The target is the DUF3006 domain-containing protein from *Cytobacillus horneckiae*, and the binder is a nanobody, with residues numbered sequentially along each chain.

Target sequence: MYSAYFDRKEGNQAVILIESLKKQITVHAEKLPEDCFPGTWLKIELQDGQPSHIHIDKDKTEKEQAKTAGLLAKLQSKKGKSNYKK

Starting binder sequence: QVQLQESGGGLVQPGGSLRLSCAASGSIVSFYNVGWYRQAPGKQREPVAISARFGKTGYAEPVKGRFTISRDNAQNKVYLQMNSLKPEDTAVYYCWLQDPDTGEESWGQGTQVTVSS

Predicted starting complex, target first:
Amino acid sequence: MYSAYFDRKEGNQAVILIESLKKQITVHAEKLPEDCFPGTWLKIELQDGQPSHIHIDKDKTEKEQAKTAGLLAKLQSKKGKSNYKK
Amino acid sequence: QVQLQESGGGLVQPGGSLRLSCAASGSIVSFYNVGWYRQAPGKQREPVAISARFGKTGYAEPVKGRFTISRDNAQNKVYLQMNSLKPEDTAVYYCWLQDPDTGEESWGQGTQVTVSS
């Protein structure tokens, strides 16, 4: 199982980023789960370099959103929000 | 190993604009956090704009509304559009890239931006 990110649609193709391989692939959009949109994290199986099973990974999506919030907090020198008042 | 090369710095009058460009090689920027830092004389290097690897961006308060970071993932480039420049924006600007899994950082050599009347 690979962790992957649905980056964007280009026509009827979906651009998928495979995290551990640092590799971009394309798949036909119909192979994606119904509740899948750009910004969704996926679990995928690859067979001979081709996706064989694609599932939504909700836990990964939430975890990555928290990492992004932490990263962007570096930009604030002082702020009046929650306990992040500095 | 990712290598970063900045361009677009220079001398500009207050109120002017510059667009910084960062060309990356050795890997695909889509997998990385990217951004711009700056360092004025006698100050510590500080973050200016950050683009998280998957779409979210943020800006330091002094530059909000004036600076815009963008990516061209297909061309493997990162940009900083700087508008309404002020003398306080004078610094060396560094392209920055971070592997979000390991925390490993890559830096460009810097490009000088000077805002002077």
């Amino acid at each position: 199982m690979y962790s992957a990110y649905f980056d964007r649609k280009e026509g009827n193709q979906a651009v998928i980023l495979i995290e551990s391989l640092k590799k971009q692939i394309t798949v036909h959009a119909e192979k994606l789960p119904e509740d899948c949109f750009p910004g969704t994290w996926l679990k995928i199986e690859l067979q001979d370099g081709q996706p064989s099973h694609i599932h939504i990974d909700k836990d990964k999506t939430e975890k990555e959103q928290a990492k992004t919030a932490g990263l962007l907090a570096k930009l604030q020198s002082k702020k009046g929000k929650s306990n992040y008042k500095k | 190993q990712v290598q970063l090369q900045e361009s677009g710095g220079g001398l500009v009058q207050p109120g002017g604009s510059l667009r910084l460009s960062c060309a990356a090689s050795g890997s695909i920027v889509s997998f990385y956090n990217v951004g711009w830092y700056r360092q004025a004389p006698g100050k510590q290097r500080e973050p200016v704009a950050i683009s998280a690897r998957f779409g979210k961006t943020g800006y330091a308060e002094p530059v909000k509304g004036r600076f815009t970071i963008s990516r061209d993932n297909a061309q493997n480039k990162v940009y900083l559009q700087m508008n309404s420049l002020k003398p306080e924006d004078t610094a060396v600007y560094y392209c920055w890239l971070q592997d979000p899994d390991t925390g490993e950082e890559s830096w460009g050599q810097g490009t000088q931006v000077t805002v002077s009347s």

Structures and outcomes alike are computed, not measured: each effect on binding is a call made from how a structure prediction model judged the interface, and real binding is unknown.

## Trial 1: position 28

Q: The baseline is the starting design. Its Ile28, in CDR1, lightly brushes the target's Lys22. What does serine in place of Ile28 do?

A: The change is predicted to be beneficial, and Ser28 joins the baseline. It makes no lasting contact with the target. Elsewhere, the binder's Pro47 gains contact with the target's Lys74, while Asp101 loses its salt bridge with Lys67. A likely reason is that a small polar residue suits a place beside a charged lysine better than a greasy one.

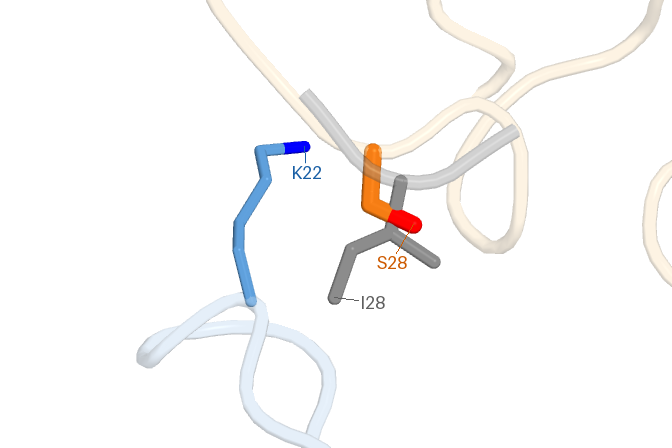
Serine in place of Ile28 near the target's Lys22, with the old side chain gray, the new one orange and the target's residues blue. Throughout, dashed lines are the polar contacts of just the one model drawn; the text counts only contacts that most of the models share.

## Trial 2: positions 31, 57 and 59

Q: This variant has tryptophan in place of Phe31 (CDR1), valine in place of Thr57 and phenylalanine in place of Tyr59 (both CDR2). Phe31 lies against the target's Lys22, while Thr57 and Tyr59 graze Leu72 and Leu75. How does it compare?

A: Predicted binding is about level with the baseline, which stays as it was. All three new residues keep the contacts of the old ones. That probably explains the small effect: each swap preserves the general shape, and the contacts at 57 and 59 are slight to begin with.

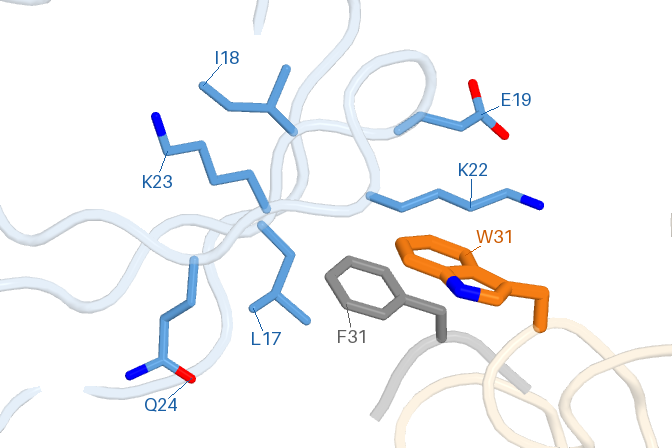
Tryptophan in place of Phe31, with the target's Leu17, Ile18, Glu19, Lys22, Lys23 and Gln24.

## Trial 3: positions 30, 53 and 54

Q: Now histidine takes the place of Ser30 (CDR1), serine that of Arg53 and valine that of Phe54 (both CDR2). Ser30 has no lasting contact, Arg53 only skims the target's Glu19, and Phe54 sits against Tyr5 and Trp41. What follows?

A: The combination is predicted to be neutral, and the baseline is kept. His30 reaches Leu17 and hydrogen-bonds to Gln24. Ser53 touches nothing lasting, while Val54 still meets Tyr5 and Trp41, adds Thr68, and makes a backbone hydrogen bond to Tyr5. Gains at 30 may offset the loss of arginine's charge, but the variant cannot separate them.

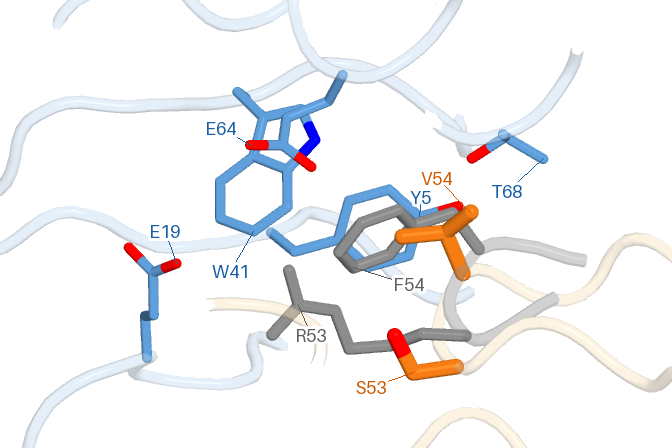
Valine in place of Phe54 and serine in place of Arg53, with the target's Tyr5, Glu19, Trp41, Glu64 and Thr68.

## Trial 4: positions 31, 32 and 101

Q: Here tryptophan replaces Phe31, asparagine replaces Tyr32 (CDR1) and asparagine replaces Asp101 (CDR3). Phe31 rests on the target's Lys22, Tyr32 has no lasting contact, and Asp101 sits near Glu19, negative facing negative. What is the effect?

A: The predicted effect is strongly positive, and all three changes are carried forward. Trp31 now covers Leu17, Ile18 and Lys22, and Asn101 hydrogen-bonds to Glu19. Removing the clash of like charges probably helps, though the three changes arrive together and none can claim the gain alone.

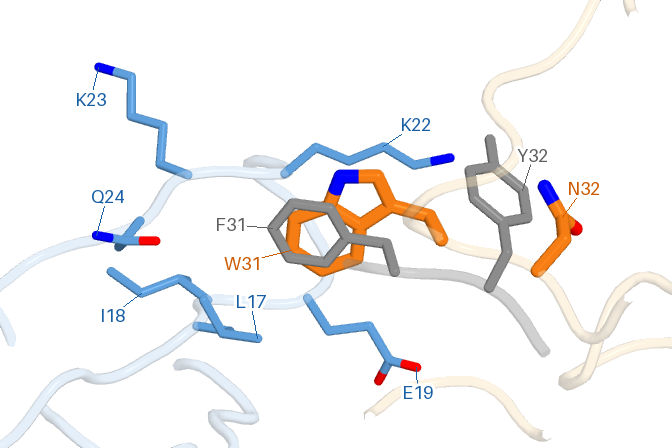
Tryptophan in place of Phe31 and asparagine in place of Tyr32, with the target's Leu17, Ile18, Glu19, Lys22, Lys23 and Gln24.

## Trial 5: position 96

Q: Trp96, in CDR3, lies against the target's Leu71. What happens with valine in place of Trp96?

A: This is a poorer predicted binder, so Trp96 stays. Val96 has no lasting contact, and the whole pose shifts. The binder's Arg53 trades its salt bridges with the target's Glu19 and Glu64 for one with Asp7, and Lys56 moves off Thr68. The disturbed charge pairing may matter as much as the lost aromatic surface.

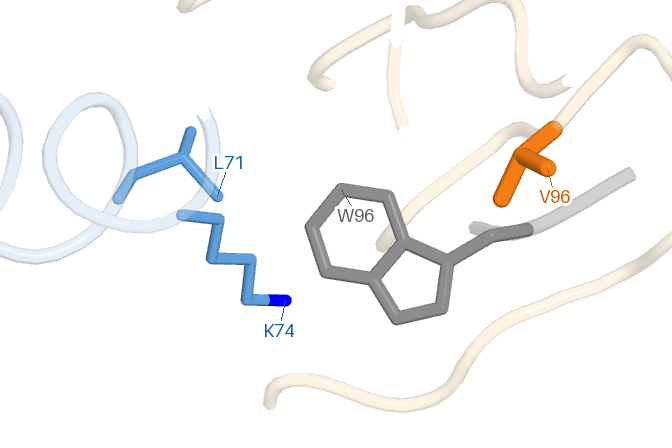
Valine in place of Trp96, with the target's Leu71 and Lys74.

## Trial 6: positions 59, 96 and 101

Q: This variant carries methionine in place of Tyr59, leucine in place of Trp96 and lysine in place of Asn101. Tyr59 skims the target's Leu75, Trp96 covers Leu71, and Asn101 hydrogen-bonds to Glu19. How does it fare?

A: The trio is expected to reduce affinity, and the baseline stands. Met59 still only skims Leu75, Leu96 loses Leu71, and Lys101 ends up beside Lys67 instead of bonding to Glu19. The pose shifts, and Arg53 loses its salt bridge with Glu19. Two positive charges side by side at 101 are one plausible cost among several.

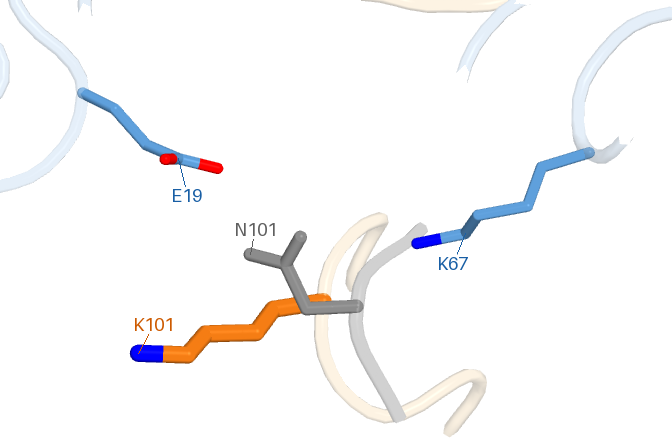
Lysine in place of Asn101, with the target's Glu19 and Lys67.

## Trial 7: positions 52, 56 and 58

Q: Three CDR2 residues change: threonine in place of Ala52, phenylalanine in place of Lys56 and alanine in place of Gly58. Ala52 lightly meets the target's Thr68 and Leu71, Lys56 lies on Thr68, and Gly58 grazes Leu72 and Leu75. What results?

A: Predicted binding is much weaker, and none of the changes is kept. Yet contacts grow: Thr52 meets Leu72, Phe56 covers Thr68, Tyr84 and Lys85, and Ala58 presses on Leu72 and Leu75. The pose shifts as well. The contact list does not explain the loss; perhaps the added bulk forces the loop away from its earlier fit.

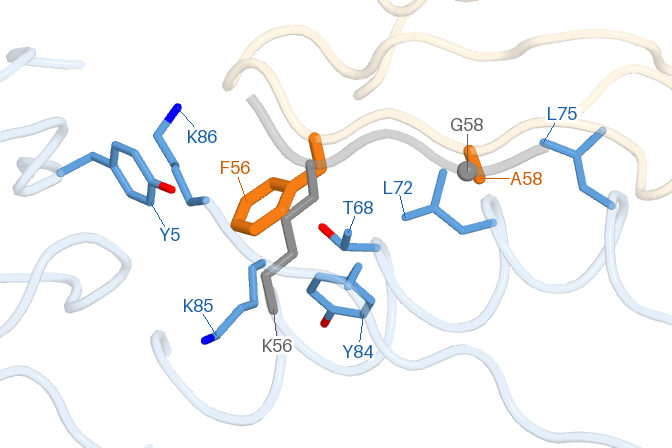
Phenylalanine in place of Lys56 and alanine in place of Gly58, with the target's Tyr5, Thr68, Leu72, Leu75, Tyr84, Lys85 and Lys86.

## Trial 8: positions 57, 58 and 100

Q: Isoleucine replaces Thr57, leucine replaces Gly58 and isoleucine replaces Pro100 (CDR3). Thr57 and Gly58 lie loosely by the target's Leu72, Gly58 also by Leu75, and the backbone of Pro100 hydrogen-bonds to Lys67. Does the interface hold?

A: It is a far poorer predicted binder, and the baseline is unchanged. The model settles on no reliable arrangement, so the new contacts cannot be read. Crowding where glycine had no side chain is a possible cause, but the other two changes may contribute.

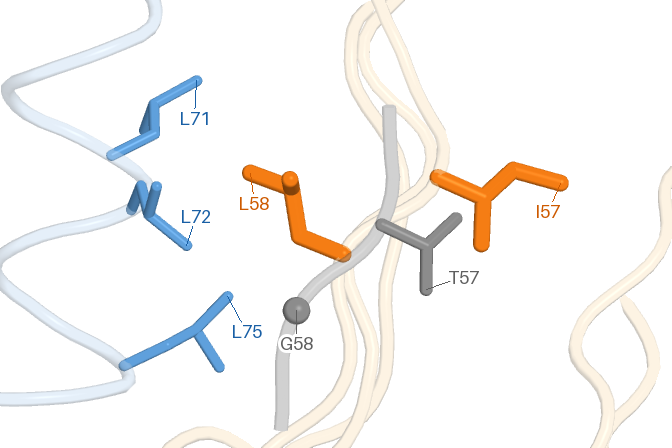
Leucine in place of Gly58 and isoleucine in place of Thr57, with the target's Leu71, Leu72 and Leu75.

## Trial 9: positions 31, 56 and 101

Q: Consider phenylalanine in place of Trp31, serine in place of Lys56 and aspartate in place of Asn101. Trp31 covers the target's Leu17, Ile18 and Lys22, Lys56 lies on Thr68, and Asn101 hydrogen-bonds to Glu19. What is predicted?

A: The predicted effect is strongly negative, so all three baseline residues remain. Phe31 keeps only Lys22, Ser56 just grazes Thr68 and Leu72, and Asp101 has no lasting contact. The smaller ring covers less, and aspartate cannot be expected to sit easily near the negative Glu19. The shares of the loss stay unresolved.

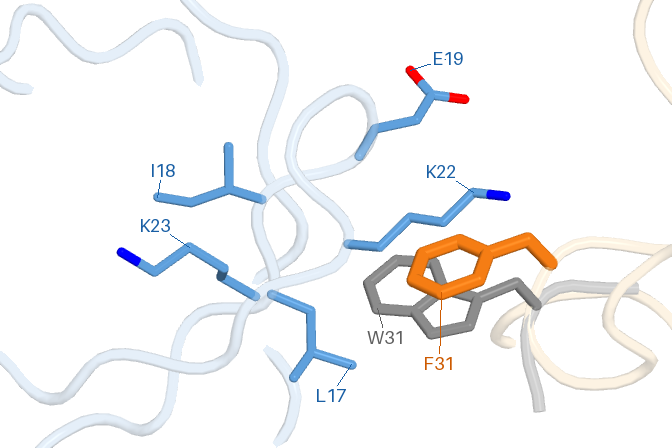
Phenylalanine in place of Trp31, with the target's Leu17, Ile18, Glu19, Lys22 and Lys23.

## Trial 10: positions 31, 56 and 101

Q: The same three positions take phenylalanine in place of Trp31, arginine in place of Lys56 and serine in place of Asn101. The old contacts are those of the previous question. How does this set do?

A: Affinity is expected to fall, and the baseline holds. Phe31 meets Leu17, Lys22 and Lys23 but not Ile18. Arg56 moves from Thr68 to Leu72, Ser101 makes no lasting contact, and the pose shifts. Losing the hydrogen bond to Glu19 is a likely part of the cost; serine is shorter than asparagine.

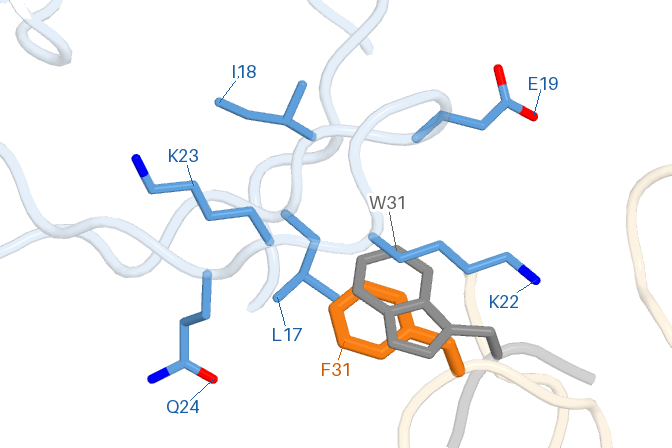
Phenylalanine in place of Trp31, with the target's Leu17, Ile18, Glu19, Lys22, Lys23 and Gln24.

## Trial 11: position 59

Q: Tyr59 lies at the fringe of the target's Leu75. What does asparagine in place of Tyr59 do by itself?

A: Almost nothing: the change is predicted to be neutral, and Tyr59 stays in the baseline. Asn59 has the same faint contact with Leu75. A side chain that contributes so little can probably be exchanged at little cost, even for a smaller, more polar one.

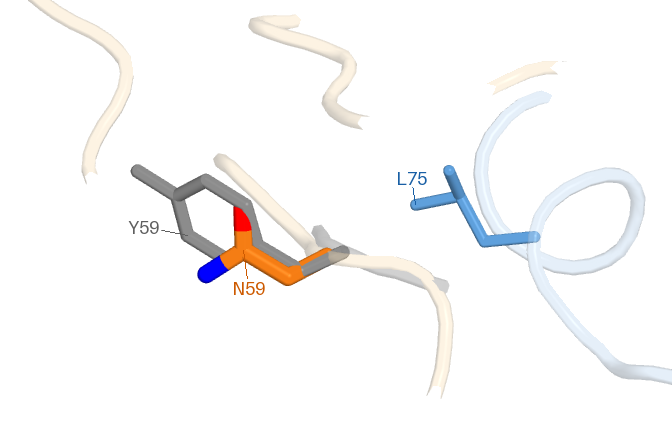
Asparagine in place of Tyr59, with the target's Leu75.

## Trial 12: position 52

Q: Ala52 makes slight contact with the target's Thr68 and Leu71. What is the effect of tyrosine in place of Ala52?

A: Predicted binding is far weaker, and Ala52 is retained. No dependable arrangement emerges, so there are no contacts to compare. As this is the only change, the loss belongs to it, and size is the likely reason: a large ring probably does not fit where a methyl group sat.

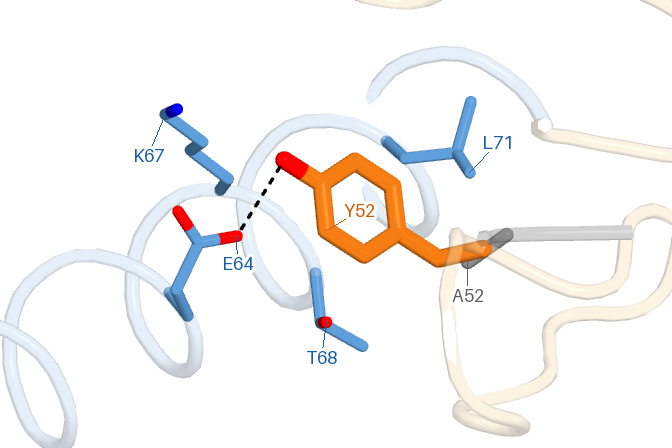
Tyrosine in place of Ala52, with the target's Glu64, Lys67, Thr68 and Leu71.

## Trial 13: positions 31, 50 and 56

Q: Glutamine replaces Trp31, tyrosine replaces Ile50 (CDR2) and asparagine replaces Lys56. Trp31 covers the target's Leu17, Ile18 and Lys22, Ile50 sits among Leu71, Leu72 and Leu75, and Lys56 lies on Thr68. What comes of it?

A: The variant is predicted to be strongly deleterious, and the baseline is kept. Again the model finds no trustworthy arrangement. Replacing two greasy residues with more polar ones, against a largely greasy surface, may be to blame, but the changes cannot be told apart.

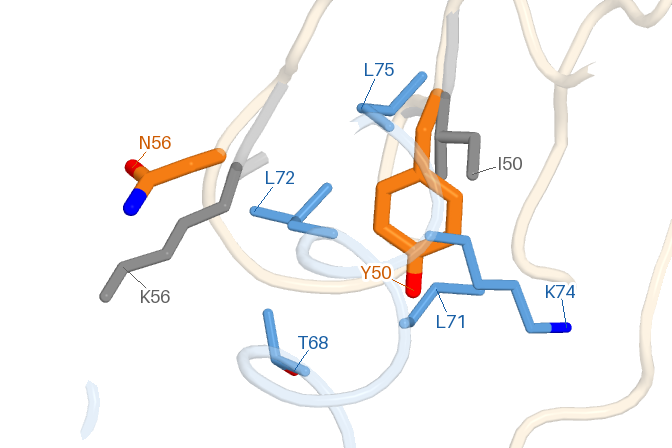
Tyrosine in place of Ile50 and asparagine in place of Lys56, laid onto the earlier design's pose, with the target's Thr68, Leu71, Leu72, Lys74 and Leu75.

## Trial 14: position 58

Q: Gly58 only grazes the target's Leu72 and Leu75. What does phenylalanine in place of Gly58 bring?

A: It brings a much poorer predicted binder, and Gly58 stays. Phe58 does press on Leu75, but the pose shifts: Ile50 loses Leu71 and Leu72, and Pro100 loses its backbone hydrogen bond to Lys67, though Asn101 gains one to that lysine. The bulky ring probably displaces better-placed neighbors.

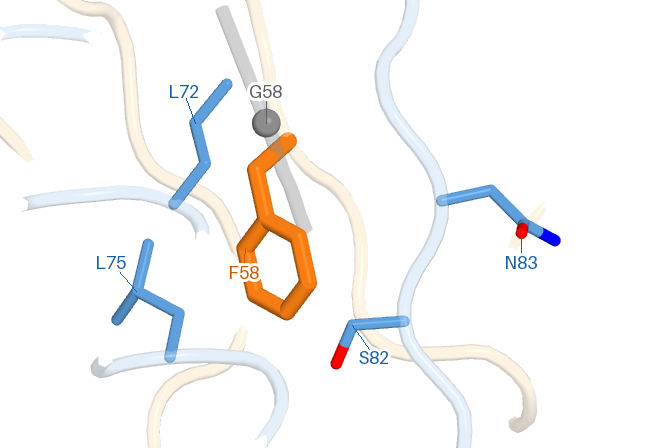
Phenylalanine in place of Gly58, with the target's Leu72, Leu75, Ser82 and Asn83.

## Trial 15: positions 28, 31 and 56

Q: Take aspartate in place of Ser28, phenylalanine in place of Trp31 and leucine in place of Lys56. Ser28 has no lasting contact, Trp31 covers the target's Leu17, Ile18 and Lys22, and Lys56 lies on Thr68. What is the outcome?

A: Predicted binding drops sharply, and the baseline remains. Asp28 touches nothing lasting, Phe31 keeps only Lys22, and Leu56 merely grazes Thr68 and Leu72. The pose shifts, and the binder's Phe54 comes off Leu17. Less greasy coverage around Leu17 is a reasonable suspect.

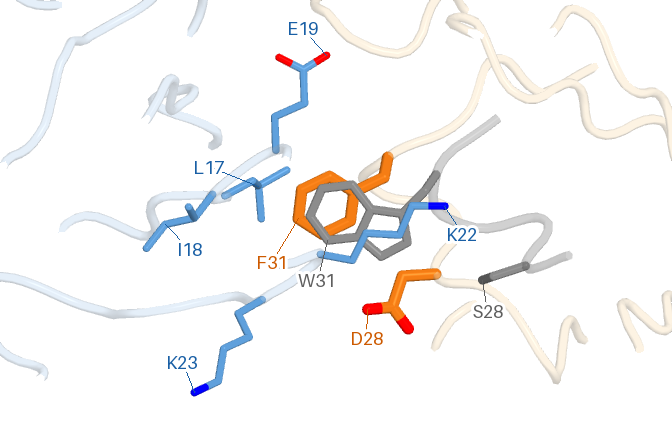
Phenylalanine in place of Trp31 and aspartate in place of Ser28, with the target's Leu17, Ile18, Glu19, Lys22 and Lys23.

## Trial 16: positions 52, 57 and 59

Q: Valine replaces Ala52, valine replaces Thr57 and phenylalanine replaces Tyr59. The old residues touch the target only lightly: Ala52 at Thr68 and Leu71, Thr57 at Leu72, Tyr59 at Leu75. How does the variant compare?

A: It is a better predicted binder, and all three changes enter the baseline. Val52 now sits firmly against Thr68 and Leu72, while Val57 and Phe59 keep their faint contacts. Trp31 also gains Lys23, though Ile50 loses Leu71. Valine's modest extra greasy surface at 52 is the likeliest source, but it is not tested alone.

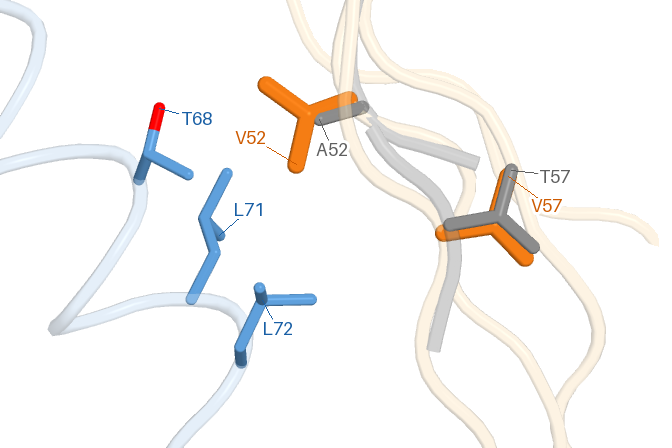
Valine in place of Ala52 and valine in place of Thr57, with the target's Thr68, Leu71 and Leu72.

## Trial 17: positions 28, 31 and 59

Q: Isoleucine replaces Ser28, phenylalanine replaces Trp31 and tyrosine replaces Phe59. Ser28 has no lasting contact, Trp31 covers the target's Leu17, Ile18, Lys22 and Lys23, and Phe59 skims Leu75. What is expected?

A: A large loss of affinity is expected, so the baseline stands. Ile28 still finds no lasting contact, Phe31 keeps only Lys22, and Tyr59 skims Leu75 as before. Asn101 also loses its hydrogen bond to Glu19. The smaller aromatic surface at 31 probably contributes.

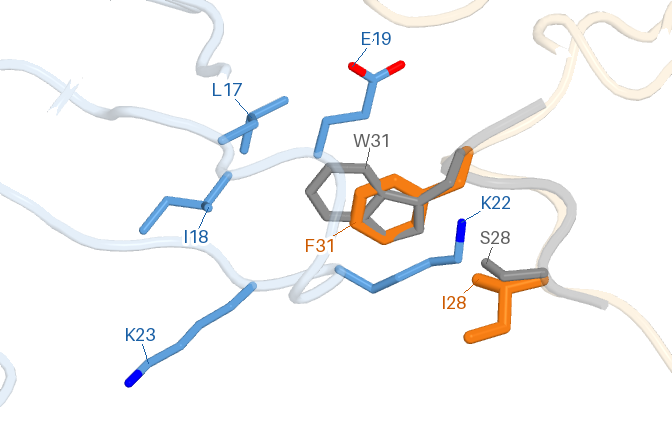
Phenylalanine in place of Trp31 and isoleucine in place of Ser28, with the target's Leu17, Ile18, Glu19, Lys22 and Lys23.

## Trial 18: position 96

Q: Trp96 again lies against the target's Leu71. What does glutamate in place of Trp96 do?

A: The change is predicted to be neutral, and Trp96 is kept. Glu96 has no lasting contact, but Ile50 picks up Leu71 and Lys74, which may compensate. Losing the tryptophan's contact is therefore not enough, by itself, to weaken predicted binding.

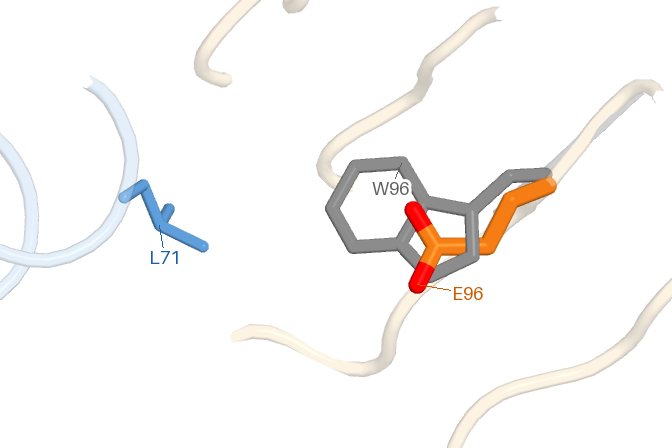
Glutamate in place of Trp96, with the target's Leu71.

## Trial 19: positions 28, 31 and 59

Q: Aspartate replaces Ser28, phenylalanine replaces Trp31 and tyrosine replaces Phe59. The old contacts match those in the earlier variant at these positions. Where does this one land?

A: Predicted binding is weaker, and the baseline is unchanged. Asp28 brushes Lys22, Phe31 keeps Leu17 and Lys22 but not Ile18 or Lys23, and Tyr59 still skims Leu75. The loss is smaller than with isoleucine at 28, the only difference between the two variants. Opposite charges near Lys22 may soften it.

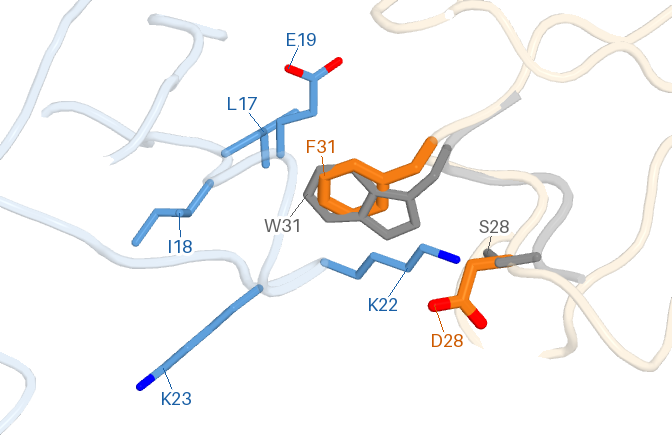
Phenylalanine in place of Trp31 and aspartate in place of Ser28, with the target's Leu17, Ile18, Glu19, Lys22 and Lys23.

## The best design and its lessons

The overall best is the baseline set in Trial 16, predicted to bind far better than the start. It carries Ser28, Trp31, Asn32, Val52, Val57, Phe59 and Asn101.

Final binder sequence: QVQLQESGGGLVQPGGSLRLSCAASGSSVSWNNVGWYRQAPGKQREPVAISVRFGKVGFAEPVKGRFTISRDNAQNKVYLQMNSLKPEDTAVYYCWLQDPNTGEESWGQGTQVTVSS

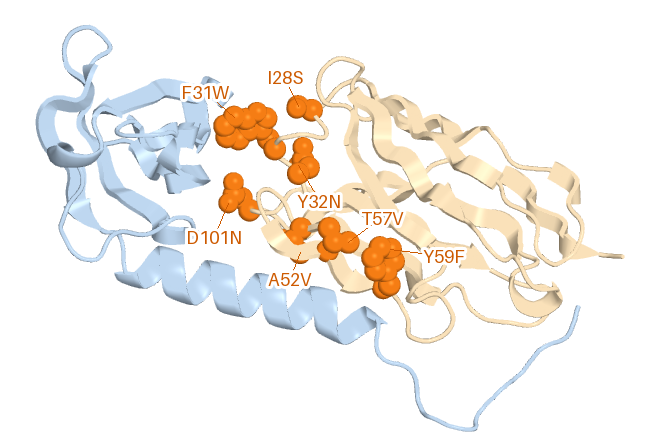
The whole final complex, target pale blue and binder pale orange, with the side chains that differ from the start as orange spheres.

Q: What does this target want from a binder?

A: The predictions favor a greasy center flanked by matched charge and polarity. Ile50 and a modest Val52 serve the target's Leu72, Leu75 and Thr68; tyrosine at 52 is strongly disfavored. Position 58 should stay glycine, since phenylalanine alone there costs a great deal.

At 31, a broad aromatic is favored over Leu17, Ile18 and the lysines. Every return to phenylalanine does worse, though always with other changes, and tryptophan's first appearance is neutral. Near Glu19, position 101 favors a neutral hydrogen-bonding asparagine; aspartate, lysine and serine all appear in weaker combinations. Arg53 pairs with Glu19 and Glu64 in the final model, yet its loss was tolerated in one early combination. Lys56 fares best unchanged, though it was never tested alone.

Position 28 favors small and polar over greasy. Position 59 is forgiving, and 96 depends on the replacement: valine hurts, glutamate does not. Above all, avoid bulk in the tight part of CDR2 and negative charge facing Glu19.